Nanobody mutations against an alphaproteobacterial monooxygenase

The binder covers a mostly helical surface of a monooxygenase from Alphaproteobacteria, where methionine, proline and tryptophan side chains lie among glutamates, lysines and arginines. The binder is a nanobody, and numbering is sequential along each chain, with no antibody scheme applied. Nothing here is measured: the structures are predictions, and every effect on binding is a computed judgment of the modelled interface.

Target sequence: MILKIYLIKLVLAYLVKNLLRGGSKLFVVIVKFKIPDDLNSNDIKKKFQETAPMYQETTGLIRKNYLLNKDKNIAGGVYIFDNSKNAHVWFDQSRIKWLTERYSEPEVSYFYSPVEVNNSDNKINIS

Starting nanobody: QWQLVESGGGLVQAGGSLRLSCTASGFIFSKATLGWYRQTAGNEREWVAFIFTDGSAGYADSVKGRFTISRDNAKNTVYLQMNSLKPEDTAVYYCAAYSVDENRKSWGQGTPVTVSS

Folding the sequences together gives this model.
């Protein structure tokens, strides 16, 4: 009985995930901030790497690239989420405070992504 | 060569507290991101908390305000203080470490926690 319940739960979760994914619109968040004066490029890279495992666990996060522009002393990240809900759950007030304390006050911009070109699977996705 | 050994799990009544410990060896502990995960039967392992090298921490929404992660670099130990425990906190709890220098993640063997109602 207990094993059957877990198996049914796993199958239902899989089916729901696939149905929602088929109707979900990708949502992009762009974060930019000035690199604090006391951090050099190697320091910022190390601080970025330290957080990478956390983003592997972030619900709905499909892809993240950390950003560094040495000439303008700007850093940040580009986040691709499976939907806007998961993006806004992650980017709440406590997350913004955490980014501010760890780096500096971020500029955060939110975008729907109605057209995706994915060359790894050779597809153009419209949502 | 990397070793992560959890302890402190057990049986506790709902509303109670437990403190988990994880002692590490084989890497430079002070340069690692440490974390706790948990896994219930039939489910994927889920994140609980991370603590970074500067001592700042992050928590899953389900444990915010009840759980506290901390680290003692002198003892190569990361802790998870679990307060106000609920039956849904029942799981096997795993310690994890991420080495920036080696770009490598490692896991402990887990410590079971059971919260009875």
């Amino acid at each position: 009985m207990i094993l059957k319940i877990y198996l049914i739960k796993l199958v239902l979760a899989y089916l729901v995930k696939n149905l929602l994914r088929g109707g979900s619109k990708l949502f992009v968040v762009i974060v930019k901030f000035k690199i604090p004066d006391d951090l050099n490029s190697n320091d910022i890279k190390k601080k970025f790497q330290e957080t990478a495992p956390m983003y592997q666990e972030t619900t709905g996060l499909i892809r993240k690239n950390y950003l560094l522009n040495k000439d303008k002393n700007i850093a940040g990240g580009v986040y691709i989420f499976d939907n806007s809900k998961n993006a806004h759950v992650w980017f709440d007030q406590s997350r913004i405070k955490w980014l501010t304390e760890r780096y500096s006050e971020p500029e955060v911009s939110y975008f729907y992504s109605p057209v995706e070109v994915n060359n790894s699977d050779n597809k153009i996705n419209i949502s | 060569q990397w070793q992560l050994v959890e302890s402190g799990g057990g049986l506790v009544q709902a509303g109670g507290s437990l403190r988990l410990s994880c002692t590490a060896s084989g890497f430079i502990f002070s340069k690692a991101t440490l974390g706790w995960y948990r896994q219930t039967a039939g489910n994927e392992r889920e994140w609980v908390a991370f603590i970074f090298t500067d001592g700042s921490a992050g928590y899953a929404d389900s444990v915010k305000g009840r759980f506290t992660i901390s680290r003692d670099n002198a003892k190569n130990t990361v802790y998870l203080q679990m307060n106000s425990l609920k039956p849904e906190d029942t799981a096997v709890y795993y310690c994890a470490a991420y080495s920036v220098d080696e770009n490598r993640k490692s896991w402990g063997q887990g410590t079971p926690v059971t919260v009875s109602s």

At the start, the nanobody's CDR2 lays F50 and F52 against target M54 and its neighbours, while in CDR3, Y98 rests on target P53 and V100 on target Q49 and E50. Framework Y37 and W47 join CDR3 K105 around target E57. Each candidate is made from, and compared with, the best design so far, called the template. Mutations are always in the nanobody, and target residues are marked as such.

Candidate 1. D54Q/V100R is expected to be a much weaker binder. In the template, D54 of CDR2 forms salt bridges with target K47 and R102, and V100 lies against target Q49 and E50. The candidate cannot be placed reliably, so its contacts are unknown. Removing an acid and adding arginine near target lysines may both be unfavorable.

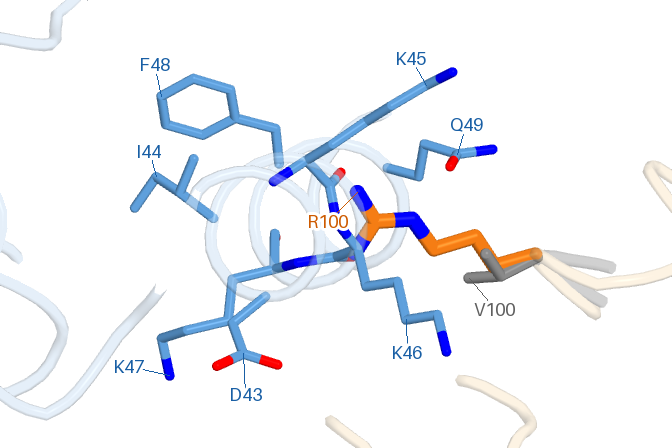
V100R laid onto the template's pose near target K46, K47 and Q49, with the old side chain gray, the new one orange and target residues blue. Only one of the repeated predictions is pictured each time, with dashes for its possible hydrogen bonds; the text goes by what most predictions agree on, which may be fewer bonds.

Candidate 2. With T53R/V100H, far weaker binding is predicted. T53 in CDR2 hydrogen-bonds to target E50, which V100 also touches. Arginine could in principle pair with that glutamate, but no dependable complex emerges. One reading is that the space around target E50 suits short, branched side chains.

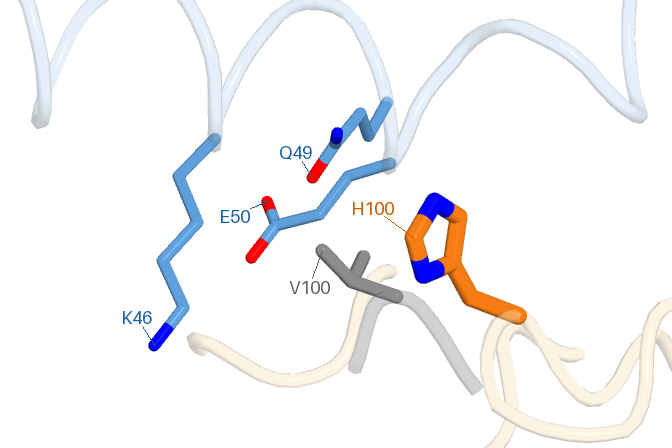
V100H beside target K46, Q49 and E50.

Candidate 3. F50I/A57T is expected to be a stronger binder and becomes the template. In CDR2, F50 spans target P53, M54 and E57, whereas I50 touches only target M54. Position 57 goes from grazing target W98 to making a backbone hydrogen bond with it. The framework engages too: Y37 bonds to the backbone of target P53, R45 leans on target E57, and W47 bonds to that glutamate backbone to backbone. These gains may outweigh the loss of the T33 hydrogen bond and T53 packing at target E50, and of the D54 bridge to target K47.

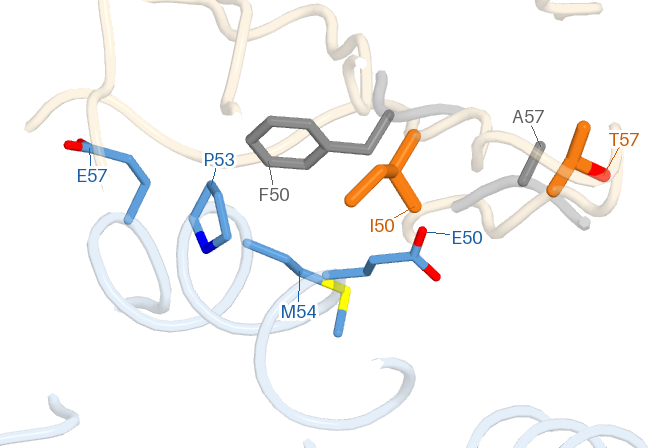
F50I/A57T with target E50, P53, M54 and E57.

Candidate 4. For I28T/I50V/G58I the expectation is a stronger binder, and all three mutations carry forward. G58 in CDR2 only brushes target W98, but I58 nestles against target M54, R95 and W98. V50 keeps the contact with target M54, and position 28 in CDR1 has no steady partner before or after. Salt bridges form from framework D61 to target R95 and from K105 to target E57, while the new Y37 and T57 hydrogen bonds go. Covering nonpolar surface with I58 is a plausible source of the gain, though that mutation is not tested alone.

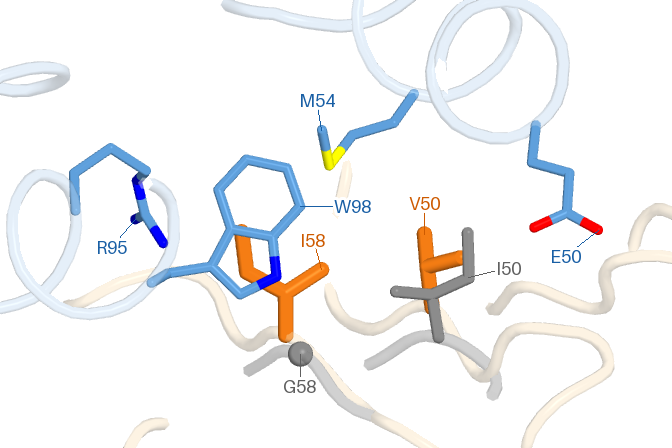
G58I and I50V among target E50, M54, R95 and W98.

Candidate 5. Y98K/V100H gives what is expected to be a much weaker binder. Template Y98 hydrogen-bonds to target Q49 and lies across target Q49, E50 and P53, while V100 meets target K46, Q49 and E50. With both CDR3 residues replaced, the binding geometry is uncertain. A flexible lysine probably substitutes poorly for a broad ring against proline.

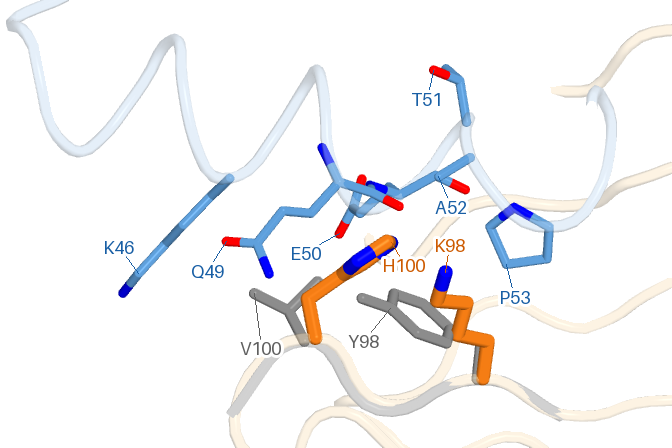
Y98K/V100H overlaid on the template's pose, near target K46, Q49, E50 and P53.

Candidate 6. Predicted binding drops sharply with D54V/K105L. D54 now only skims target K47, but K105 lies along target P53, hydrogen-bonds to its backbone and to target Q56, and pairs with target E57. No trustworthy placement is found. Leucine can make none of those polar bonds, so K105L is the likelier cause.

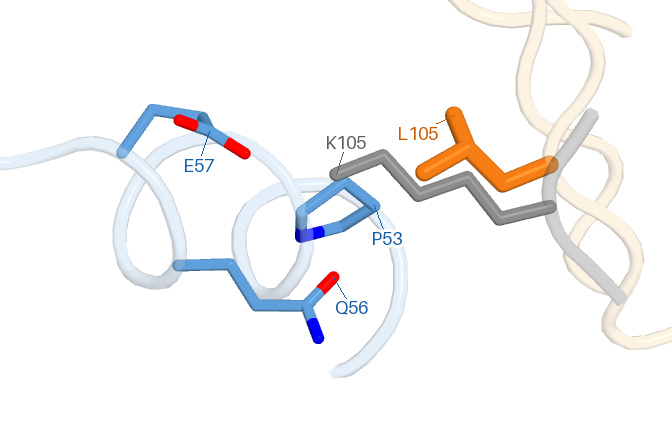
K105L beside target P53, Q56 and E57.

Candidate 7. Y59F/Y98S is expected to bind far more weakly. S98 still touches target P53 but gives up the tyrosine's contacts with target Q49 and E50. In CDR2, F59 lacks the backbone hydrogen bond that Y59 makes to target R95. R45 packing on target E57, F52 packing on target R102 and the D61 salt bridge also disappear, suggesting a disturbance well beyond the mutated sites.

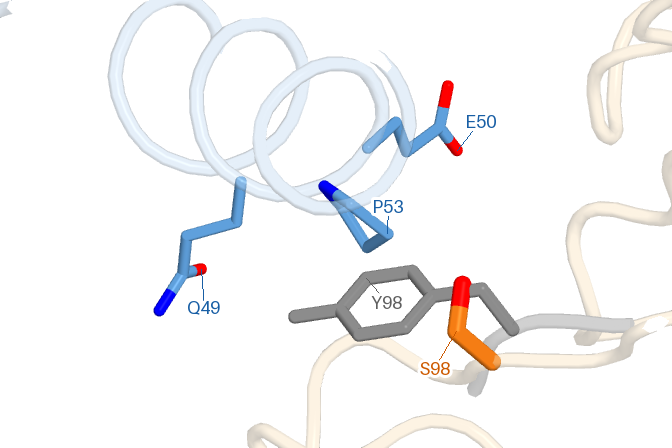
Y98S with target Q49, E50 and P53.

Candidate 8. From F52G/S56D/K105E, a much weaker binder is expected. Glycine removes the ring that sits against target E50, T51, W98 and R102, and glutamate puts a like charge where K105 pairs with target E57. S56 in CDR2 has only a glancing contact with target R102. The complex is too uncertain to read, and either the missing ring or the reversed charge could account for the loss.

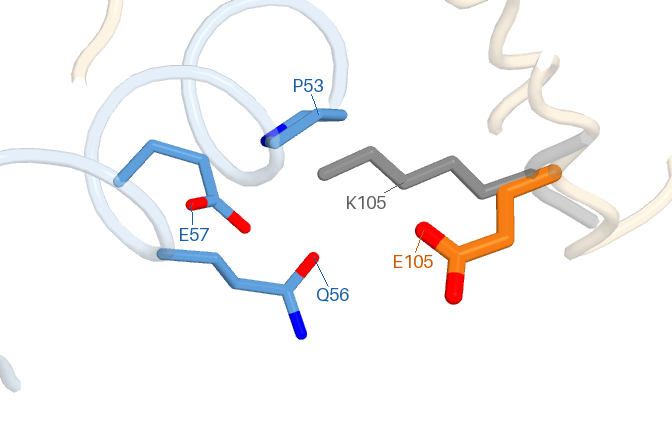
K105E placed on the template's pose, by target P53, Q56 and E57.

Candidate 9. F52R/S56K is predicted to weaken binding greatly. Both template residues reach target R102, F52 firmly and S56 faintly, and the candidate has no convincing fit. Positive charges here may repel that arginine, in addition to sacrificing the phenyl ring's contact with target W98.

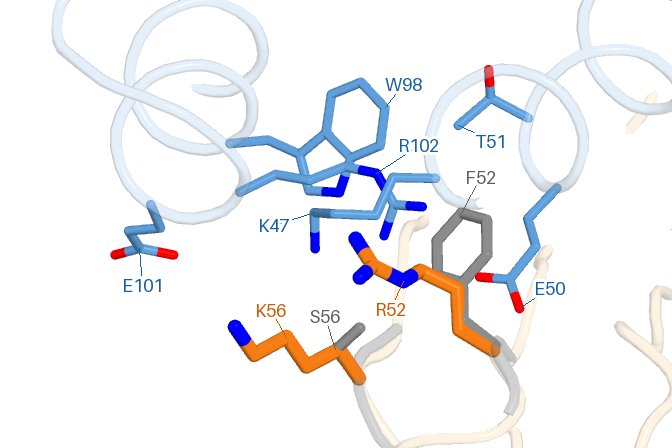
F52R/S56K overlaid on the template's pose, near target E50, T51, W98 and R102.

Candidate 10. The I58D/V100Q/K105N candidate is expected to be a far weaker binder. Polar groups replace I58 on target M54 and W98 and V100 on the helix around target Q49, while asparagine cannot preserve the K105 salt bridge. New contacts cannot be assigned with confidence. With separate parts of the interface altered together, no single cause stands out.

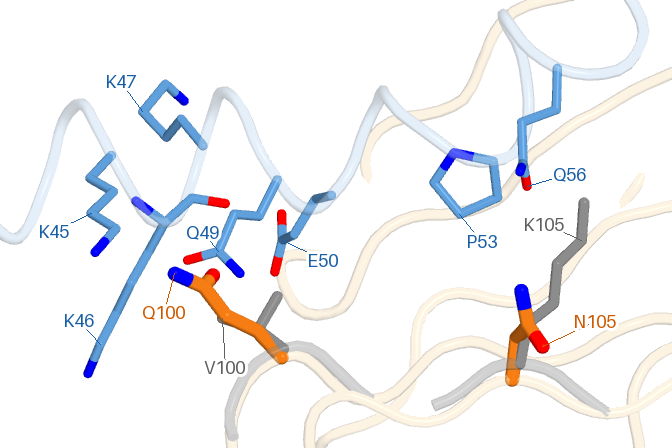
K105N and V100Q on the template's pose, with target K46, Q49, E50, P53 and Q56.

Candidate 11. With F52N/S56E/Y59D, expected binding is much weaker. The mutations affect the F52 ring on target W98, the light S56 contact with target R102 and the Y59 backbone bond to target R95. Acids might seem suited to those arginines, yet the nanobody finds no clear position. Any attraction apparently fails to make up for the lost aromatic residues.

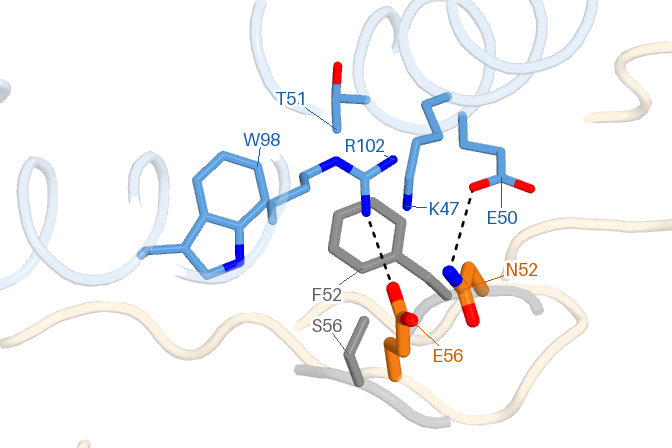
F52N and S56E near target E50, T51, W98 and R102.

Candidate 12. F52N/T57W is expected to make the nanobody a much weaker binder. T57 lies at the fringe of target W98, and a large ring there does not rescue a design lacking F52, whose placement is again unreliable. Every replacement of F52 fares badly, which suggests its packing matters, although other mutations always accompany it.

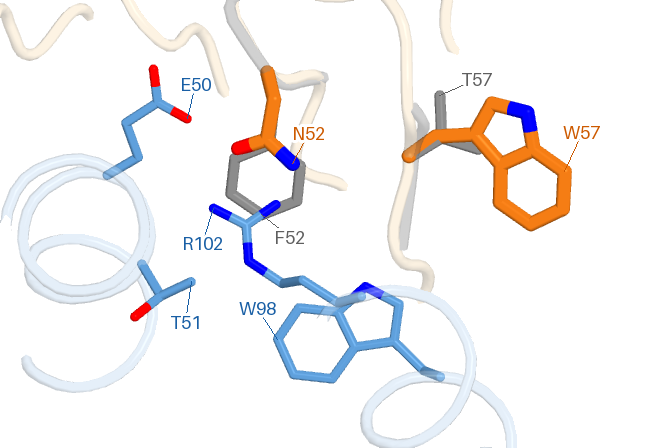
F52N/T57W laid onto the template's pose beside target E50, T51, W98 and R102.

Candidate 13. For D54I/I58L/Y98H, the prediction is far weaker binding. D54 has little contact to lose, but leucine changes the shape that I58 presents to target M54, R95 and W98, and histidine lacks the reach of Y98 toward target Q49. Without a credible complex, it remains open whether leucine alone would be tolerated.

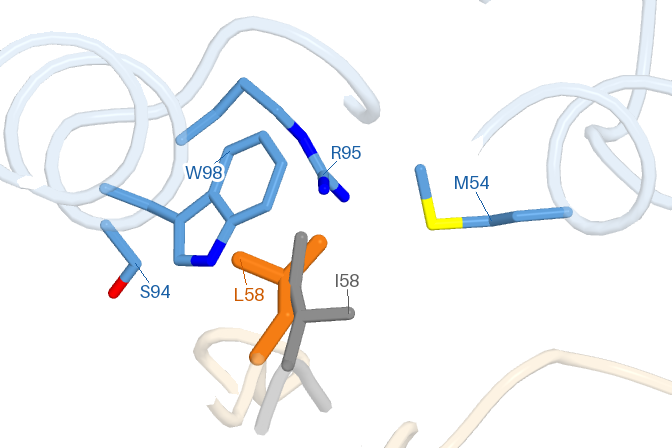
I58L among target M54, S94, R95 and W98.

Candidate 14. T28I/V50F/K105R is expected to be a comparable binder, and the template stays. Position 28 still has no steady contact, and F50 touches target P53 as well as M54. R105 keeps the bonds to target Q56 and E57 but leaves target P53. The R45 contacts and W47 backbone bond with target E57 are lost. Gains and losses may cancel, and a long cation of either kind appears workable at position 105.

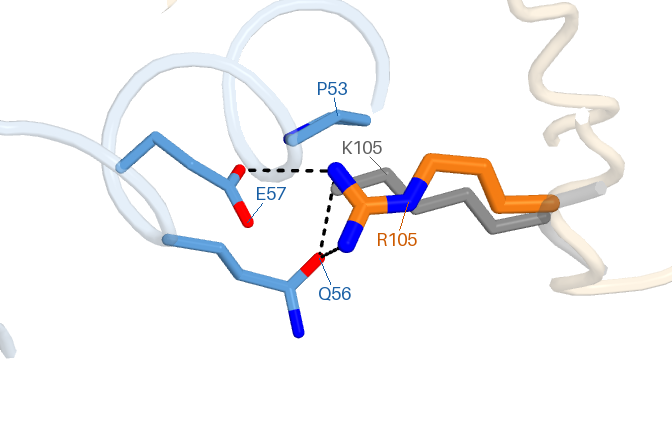
K105R with target P53, Q56 and E57.

Candidate 15. D54G/I58A/K105H brings a large fall in predicted binding. G54 loses the faint contact with target K47, and A58 reaches only target W98. H105 retains packing on target P53 and the bond to target Q56, but no salt bridge. V50 also leaves target M54, and D61 parts from target R95. The Y37 and T57 hydrogen bonds return, seemingly too little to offset the thinner packing and missing charge pairs.

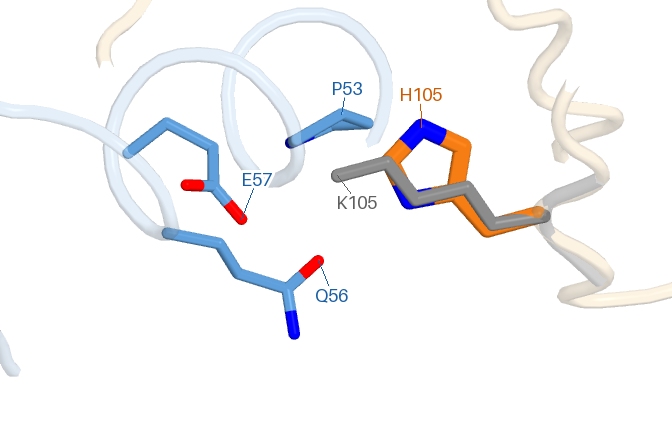
K105H beside target P53, Q56 and E57.

Candidate 16. With T53Y/S56H/Y59N, a much weaker binder is expected. In the template these CDR2 residues meet target E50, R102 and R95 respectively, and in the candidate their partners are unresolved. Tyrosine, like arginine earlier, may be too long to reproduce the close hydrogen bond between T53 and target E50.

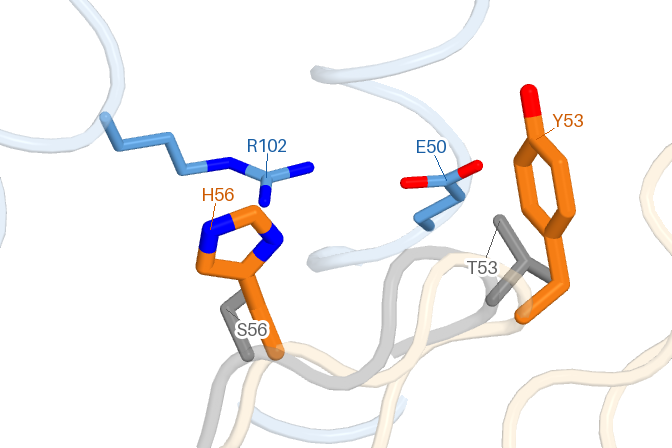
T53Y and S56H near target E50 and R102.

Candidate 17. Y98H/K105H is expected to be a far weaker binder. Both histidines rest on target P53, but the Y98 contacts with target Q49 and E50 and all the polar bonds of K105 vanish. D101 in CDR3 gains a salt bridge to target K46 as D61 loses its own to target R95. Covering the proline seems insufficient without the surrounding contacts.

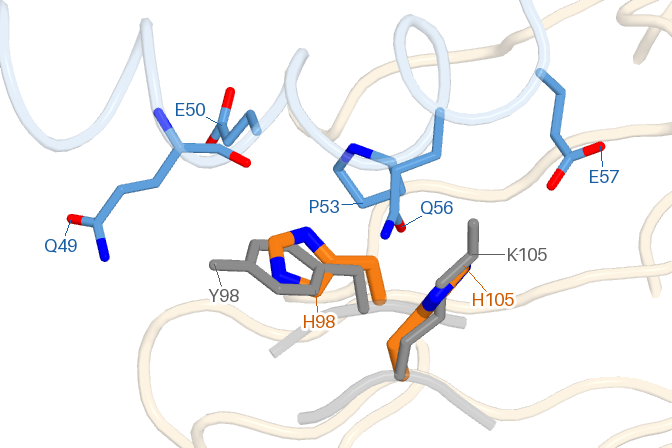
Y98H/K105H with target Q49, E50, P53, Q56 and E57.

Candidate 18. T33V/G55D is expected to be a stronger binder, and both mutations are kept. T33 in CDR1 scarcely reaches target E50, whereas the similarly shaped but nonpolar V33 packs against it, and Y98 gives up its own contact there. D55 in CDR2 has no steady partner, so contacts do not explain any contribution it makes. The gain could reflect valine packing, longer-range attraction to the target's basic residues, or both.

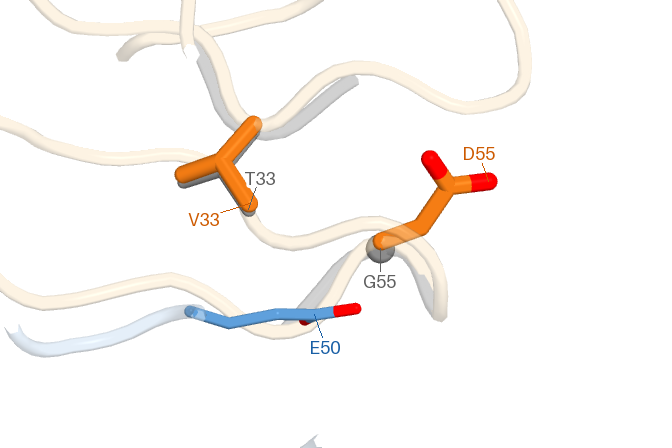
T33V/G55D with target E50.

Candidate 18 is the best design overall. It carries I28T/T33V/F50V/G55D/A57T/G58I relative to the starting nanobody, has a confidently modelled interface, and is expected to be a much stronger binder than the start.

Final nanobody: QWQLVESGGGLVQAGGSLRLSCTASGFTFSKAVLGWYRQTAGNEREWVAVIFTDDSTIYADSVKGRFTISRDNAKNTVYLQMNSLKPEDTAVYYCAAYSVDENRKSWGQGTPVTVSS

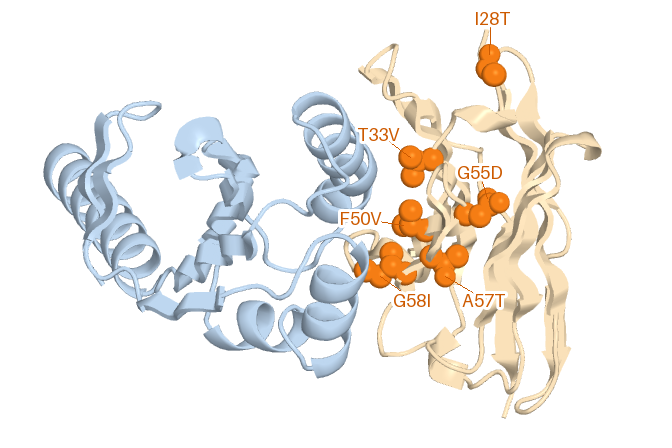
The whole final complex, with the target pale blue, the nanobody pale orange and side chains that differ from the start as orange spheres.

The predictions favor a binder that covers target M54 and W98 with nonpolar side chains: an aromatic ring at position 52, isoleucine at 58 and a hydrophobic residue at 50, where several sizes appear acceptable. Along the helix bearing target Q49, E50 and P53, they favor compact V33, T53 and V100 together with the broad ring of Y98. Target E57 is best met by a long positive side chain at 105, lysine or arginine, supported by framework Y37, R45 and W47. Target R95 is held by a D61 salt bridge and a Y59 backbone bond.

The predictions disfavor candidates that give up the aromatic residues at 52 or 98, shrink or charge position 58, remove the positive charge at 105, or put longer polar side chains at 53 or 100. Because every candidate combines mutations, these preferences for individual positions remain inferences.